# Mutating a minibinder against a cysteine-rich CPCC domain protein

The binder covers an acidic, loop-rich surface of a cysteine-rich CPCC domain-containing protein from Burkholderiaceae, where aspartates, glutamates and glycines surround strands bearing a tryptophan. All structures and binding effects here are computed estimates that experiments would have to confirm.

Target sequence: MDLEYQCNCCDYFTVDARGEWEICPVCFWEDDGFGLDDLDSWSGANHGLTLRQARANFARIGACCEAMRSKVLPVEERGRYRYVPRQV

Starting design, a helical minibinder of 93 residues: NLELRRREAKRRAQRKRIARRLVDLIVEEYLKEGEKGVFSEEFYNIVYNHIRGHSKEQLIDLKRNFVELAREEDFKADLMIEFFEIVLERALQ

A model of the two together, with the target as the first chain:
């Protein structure tokens, strides 16, 4: 799939619209519209997580947080989305 | 255009889902802490952080969905709407 917007947690292109509370299927982050220029604001939609925390969680456990590990797309299925890693 | 309509339907569904979550959050707070809890600074900030930084169009649509769902819930609907309007006023500034 070639979706227009890159998820700010996992860097897969999984989002149709920015800031519409869409749930990324790869990492389960809810897109509240804040990007990599706002890593430390806590997100109400993501239960108080910051993007800095969520990105670190994804790198460690493959999900935006522990609670979402059972819901995320398995690693072997993520290739259906375009992926461009970004340094923060 | 089918793709454009699909995206718009998805956005509407997400805004309704968030509105439902906010109604449920307020009901839960009321049941735990009463009116004082709902209108506390701490709870106000919890709700505000769900919606801060969104566009006027998004927040107007969210309010419409919230009001509809609060009235369907029919549990302190006027109080919930009053509280949510206070939060929205800050978010729209």
């Amino acid at each position: 799939m070639d979706l227009e917007y890159q998820c700010n947690c996992c860097d897969y292109f999984t989002v149709d619209a920015r800031g519409e509370w869409e749930i990324c299927p790869v990492c389960f982050w809810e897109d509240d519209g804040f990007g990599l220029d706002d890593l430390d604001s806590w997100s109400g939609a993501n239960h108080g997580l910051t993007l800095r925390q969520a990105r670190a969680n994804f790198a460690r456990i493959g999900a935006c947080c522990e609670a979402m590990r059972s819901k995320v797309l398995p690693v072997e299925e993520r290739g259906r989305y375009r992926y461009v890693p970004r340094q923060v | 255009n089918l793709e454009l309509r699909r995206r718009e339907a998805k956005r509407r569904a997400q805004r309704k889902r968030i509105a439902r979550r906010l109604v449920d959050l307020i009901v839960e707070e009321y049941l735990k802490e009463g009116e004082k809890g709902v209108f506390s600074e701490e709870f106000y900030n919890i709700v505000y952080n769900h919606i801060r930084g969104h566009s006027k169009e998004q927040l107007i649509d969210l309010k419409r969905n919230f009001v509809e769902l609060a009235r369907e819930e029919d549990f302190k609907a006027d109080l919930m709407i009053e509280f949510f309007e206070i939060v929205l006023e800050r978010a729209l500034q």

Each round mutates the parent sequence, meaning the best design so far, and is judged against it.

## Round 1: Gln14Asn

Gln14, in the binder's first helix, rests against target Trp21 and Glu22. By the model's reckoning, Gln14Asn gives a far stronger binder, which becomes the parent sequence. Asn14 keeps the Trp21 contact and hydrogen bonds to the target's Glu20 backbone. Being one methylene shorter probably positions its amide better.

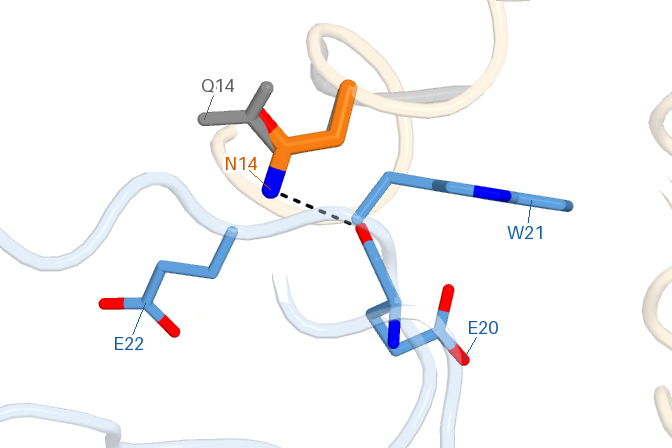
Gln14Asn, with the old side chain gray, the new one orange, and target Glu20, Trp21 and Glu22 blue. In every panel, a dashed line is a polar contact in that particular model; only those that persist from model to model count as bonds in the text.

## Round 2: Asn14Val

Valine replaces the asparagine that touches target Glu20 and Trp21. This binder is predicted to underperform the parent sequence badly, so Asn14 stays. Val14 still meets Trp21, but its branched, nonpolar side chain cannot hydrogen bond and may fit poorly beside the target's backbone.

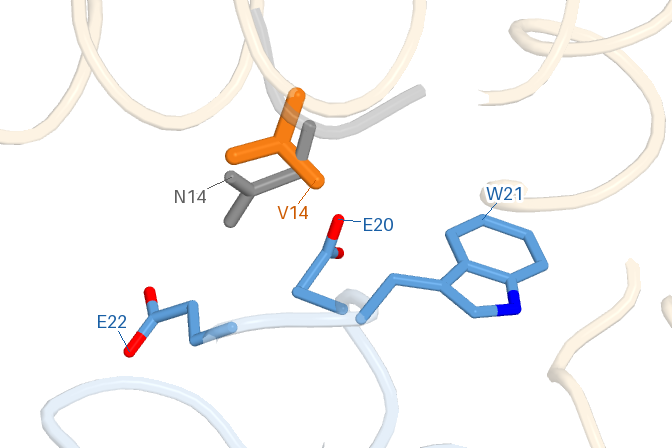
Asn14Val beside target Glu20, Trp21 and Glu22.

## Round 3: Lys10Gln

Lys10, in helix 1, forms salt bridges with target Asp16 and Glu22. Swapped into the parent sequence, Lys10Gln sharply impairs modelled binding and is dropped. Gln10 finds no lasting partner, suggesting that this pair of carboxylates calls for a positive charge.

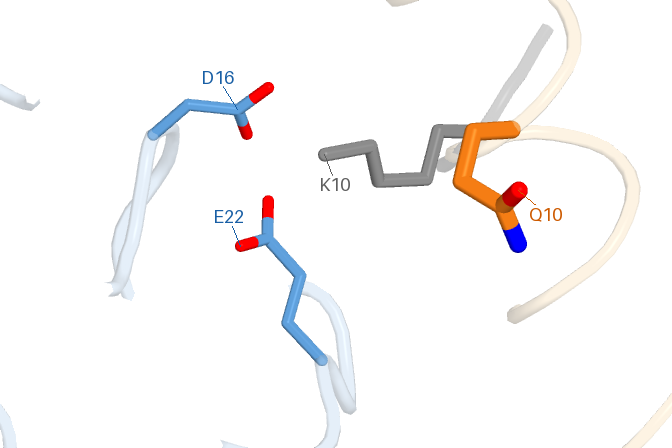
Lys10Gln with target Asp16 and Glu22.

## Round 4: Arg15Gln

Arg15, in helix 1, pairs with target Glu20 and lies against Trp21. The model rates the Arg15Gln variant a weaker binder, so arginine remains. Gln15 only grazes Trp21, and binder Gln58 also lets go of Glu20. The missing salt bridge is a likely cause.

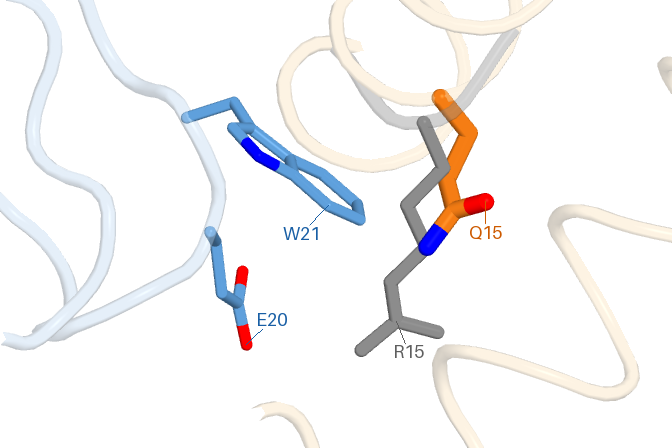
Arg15Gln near target Glu20 and Trp21.

## Round 5: Lys10Arg

Arginine replaces the lysine bridging target Asp16 and Glu22. This binder is expected to roughly match the parent sequence, which keeps Lys10. Arg10 makes both salt bridges, so, taken with the glutamine result, charge seems to matter more here than shape.

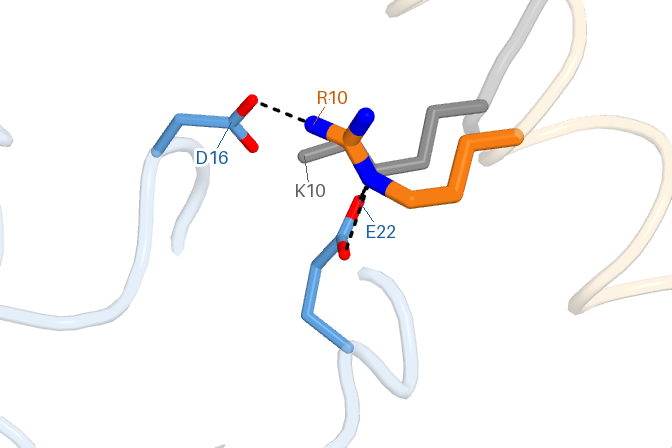
Lys10Arg with target Asp16 and Glu22.

## Round 6: Arg21Leu and Leu62Glu

Binder Arg21, in helix 1, pairs with target Glu30 and hydrogen bonds to the Ala45 backbone, while binder Leu62, in helix 4, brushes target Trp21. Together, Arg21Leu and Leu62Glu severely impair predicted binding, and neither is kept. Leu21 has no stable contact, and Glu62 lies against Trp21. Losing a salt bridge and bringing an acid to an acidic surface could both hurt, but their effects cannot be separated.

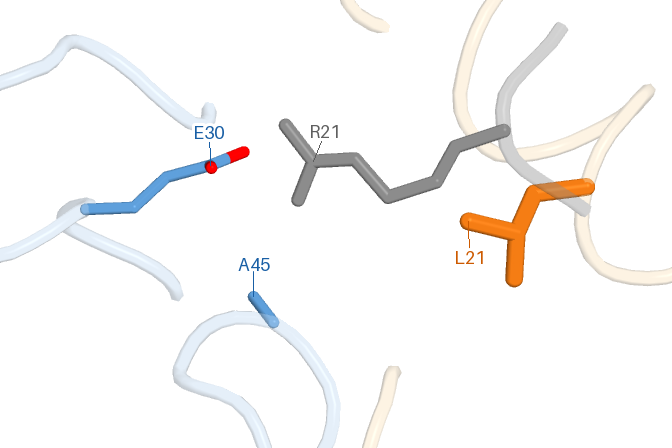
Arg21Leu with target Glu30 and Ala45.

## Round 7: Arg17Pro

Arg17, in helix 1, touches the target's Trp21 backbone, Ile23 and Glu30. The Arg17Pro variant is computed to bind far more weakly and is discarded. The model cannot place it reliably, so its contacts are unknown. Proline lacks both a charge and a backbone NH, and probably disturbs the helix as well as removing the Glu30 salt bridge.

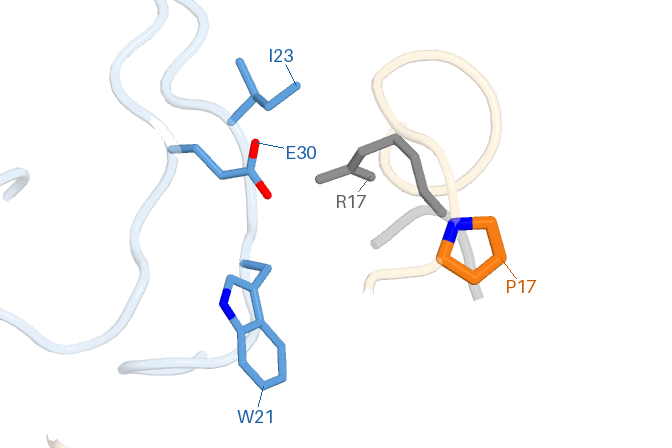
Arg17Pro with target Trp21, Ile23 and Glu30.

## Round 8: Ile18Lys

Ile18, in helix 1, sits against target Trp21. With Ile18Lys, the binder falls short of the parent sequence in the prediction and is set aside. Lys18 retains that contact and pairs with target Glu30, but binder Asn14 loses its hydrogen bond. The salt bridge may not repay the cost of drawing a charge out of water beside the tryptophan.

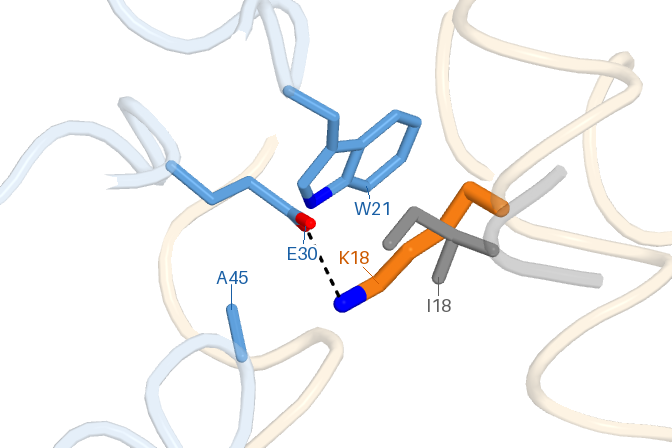
Ile18Lys among target Trp21, Glu30 and Ala45.

## Round 9: Leu62Ile

Leu62, in helix 4, only just reaches target Trp21. Leu62Ile boosts predicted binding and joins the parent sequence. Ile62 makes fuller contact with the tryptophan, presumably because branching nearer the backbone gives a closer hydrophobic fit.

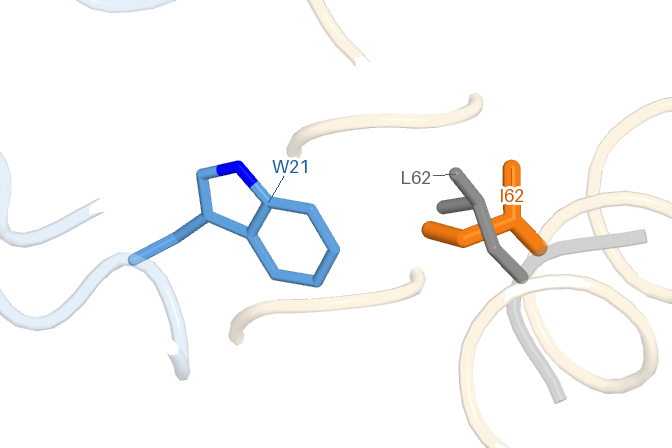
Leu62Ile beside target Trp21.

## Round 10: Ile18Met and His54Ala

Binder Ile18 and the loop residue His54 both touch target Trp21, and the histidine also hydrogen bonds to the backbones of target Gly19 and Asp32. By the model's reckoning, Ile18Met with His54Ala makes a stronger binder, and both are carried forward. Both new residues contact Trp21. The histidine's bonds vanish, binder Asn14 slips off Trp21, and binder Arg52 gains a salt bridge to target Asp38. Flexible methionine or a less crowded loop might help, though neither can be credited alone.

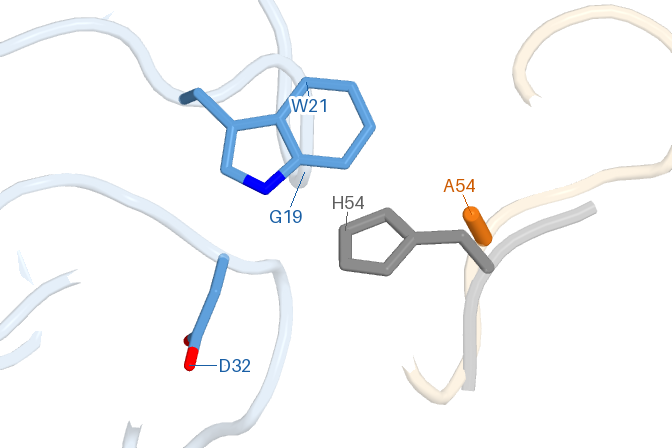
His54Ala with target Gly19, Trp21 and Asp32.

## Round 11: His50Arg

His50, in helix 3, lies on target Gly44 and hydrogen bonds to its backbone, while its own backbone bonds to target Trp21. The His50Arg binder is predicted to trail the parent sequence by a wide margin, so histidine stays. Arg50 keeps only the Gly44 hydrogen bond, and binder Asn14, Asn49 and Arg52 each lose a polar contact. The longer side chain may push the surfaces out of alignment.

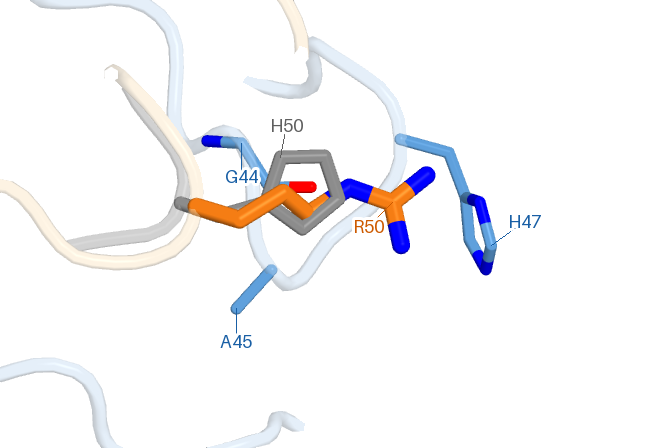
His50Arg near target Gly44, Ala45 and His47.

## Round 12: Asn14Lys

Binder Asn14 currently bonds to the target's Glu20 backbone. Introducing Asn14Lys weakens computed binding, and the parent sequence stands. Lys14 leans on target Glu22 instead, while binder Arg17 loses its bonds to target Trp21 and Glu30. Like glutamine, lysine may be too long for this spot.

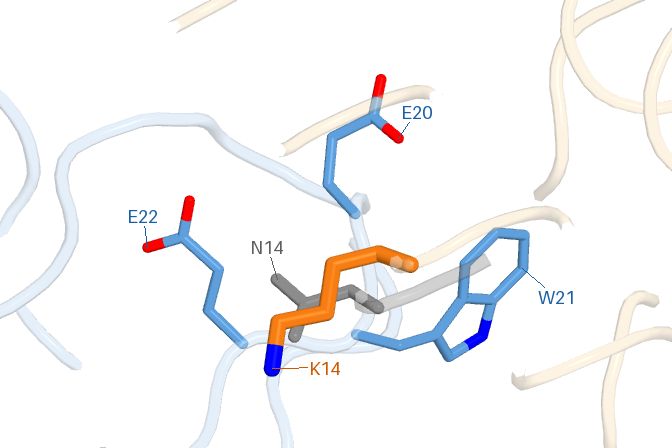
Asn14Lys beside target Glu20, Trp21 and Glu22.

## Round 13: Gln58Ala

Gln58, in helix 4, hydrogen bonds to the target's Gly19 backbone and Glu20, and touches Trp21. The model judges the Gln58Ala variant a stronger binder, making it the parent sequence. Ala58 touches only Trp21, and binder Asn14 trades its hydrogen bond for renewed Trp21 contact, so that bond appears dispensable. A snug fit around the tryptophan may be worth more than polar bonds that compete with water.

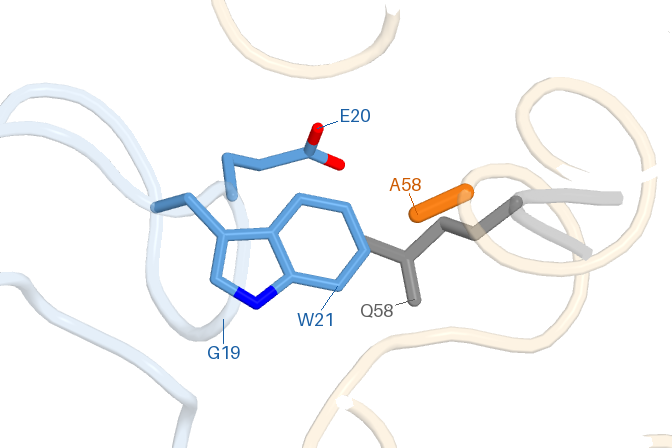
Gln58Ala with target Gly19, Glu20 and Trp21.

## Round 14: Arg7Glu

Arg7, early in helix 1, forms a salt bridge with target Asp16. The Arg7Glu binder about equals the parent sequence in predicted binding and is not adopted. Glu7 puts a like charge near Asp16, while binder Ser55 gains a hydrogen bond to target Glu20. The contacts do not clearly explain this tolerance.

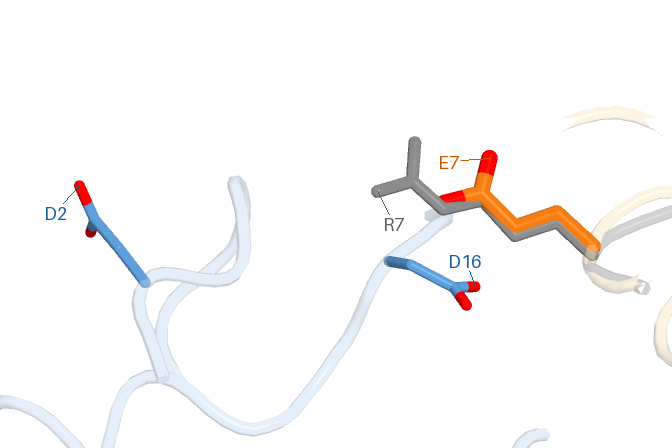
Arg7Glu with target Asp2 and Asp16.

## Round 15: His50Gln

Glutamine replaces the histidine that engages target Trp21 and Gly44. The mutation impairs modelled binding and is left behind. Gln50 reproduces the histidine's contacts, although binder Arg21 loses its bond to target Ala45. The contacts explain little, but a flat ring may sit better on glycine.

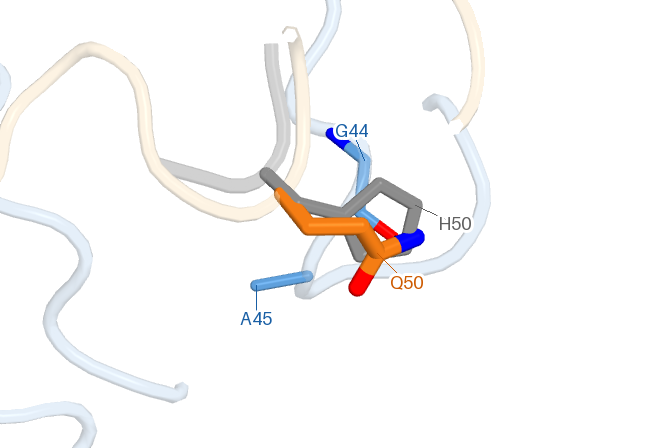
His50Gln near target Gly44 and Ala45.

## Round 16: Ala58Phe

Binder Ala58 presents its methyl group to target Trp21. The Ala58Phe variant comes out weaker in the model, so alanine remains. Phe58 touches target Glu20 and Trp21, and binder Arg15 loses both. The bulky ring seems to displace that arginine, a cost that new contacts from binder Arg11, Asn14 and Arg17 apparently do not offset.

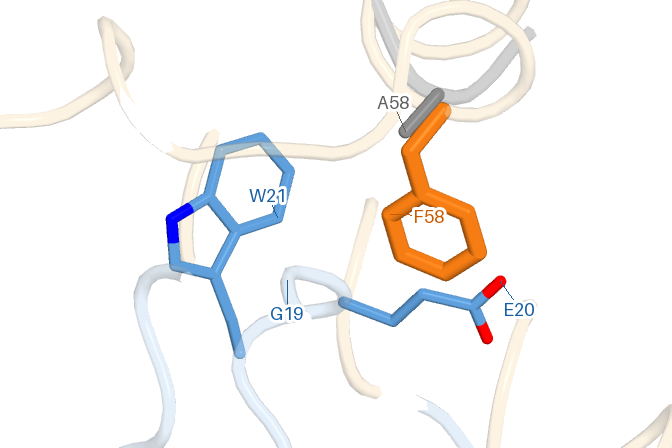
Ala58Phe with target Gly19, Glu20 and Trp21.

## Round 17: Glu3Lys

Glu3, near the binder's N-terminus, has no persistent target contact. The Glu3Lys binder is predicted to be about level with the parent sequence, which is retained. Lys3 finds no partner either, suggesting that positive charge adds little unless it reaches an acid.

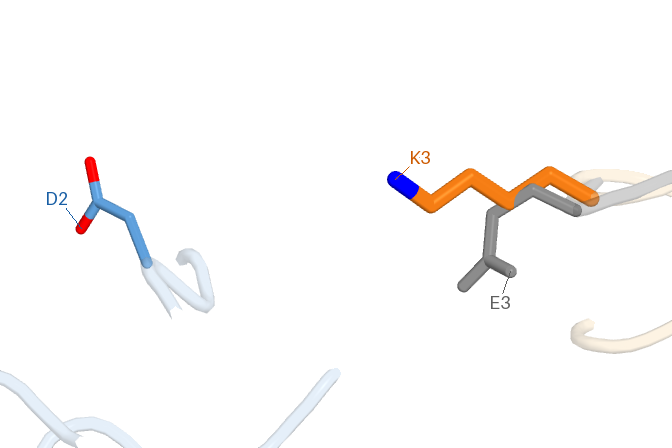
Glu3Lys with target Asp2.

## Round 18: His50Glu and Ala54Gly

Binder His50 engages target Gly44 and Trp21, and binder Ala54 also touches Trp21. Combined, His50Glu and Ala54Gly reduce predicted binding, and neither is kept. Glu50 rests on Gly44 without the histidine's hydrogen bonds, binder Asn49 and Arg21 lose bonds to the same target loop, and Gly54 hardly reaches the target. Added negative charge, a floppier binder loop or both could be responsible.

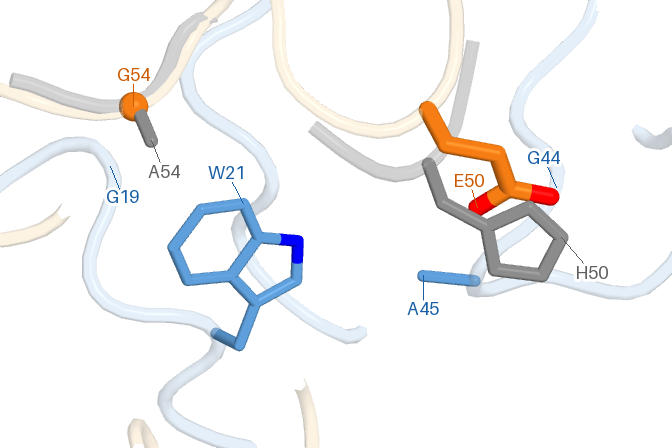
His50Glu and Ala54Gly with target Gly19, Trp21, Gly44 and Ala45.

## The final design

The best design is that of round 13, carrying Gln14Asn, Ile18Met, His54Ala, Gln58Ala and Leu62Ile. It is predicted to bind far better than the start, with a confidently modelled interface.

Final sequence: NLELRRREAKRRANRKRMARRLVDLIVEEYLKEGEKGVFSEEFYNIVYNHIRGASKEALIDIKRNFVELAREEDFKADLMIEFFEIVLERALQ

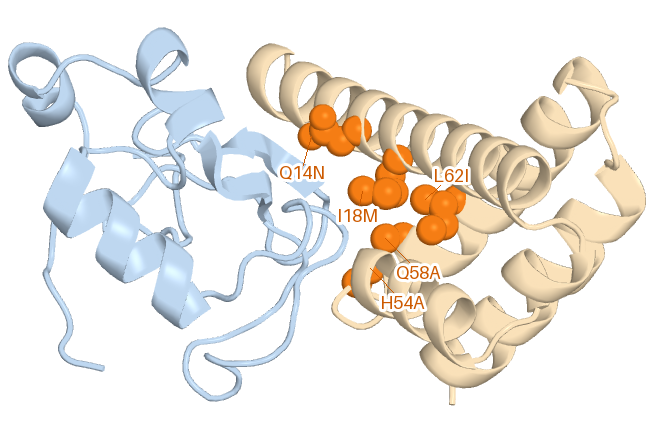
The final complex, with the target pale blue, the binder pale orange and side chains that differ from the start as orange spheres.

## What this target wants from a binder

The predictions favor a close, largely nonpolar fit around target Trp21. On the binder, that means isoleucine at 62, alanine at 58, and Met18 with Ala54, which are supported only as a pair. At 14, compact asparagine does better than glutamine, valine or lysine.

They also favor positive side chains that reach the target's acids: lysine or arginine at binder position 10 for Asp16 and Glu22, arginine at 15 for Glu20, and arginines at 17 and 21 for Glu30. The evidence for those last two is less direct, coming from a proline and a double mutation. Against target Gly44, histidine is the best residue tried at binder position 50.

Binder positions 3 and 7 tolerate charge reversal. The changes to avoid, according to the model, are neutralizing 10 or 15, putting proline within helix 1, placing lysine at 18, replacing His50 and adding bulk at 58.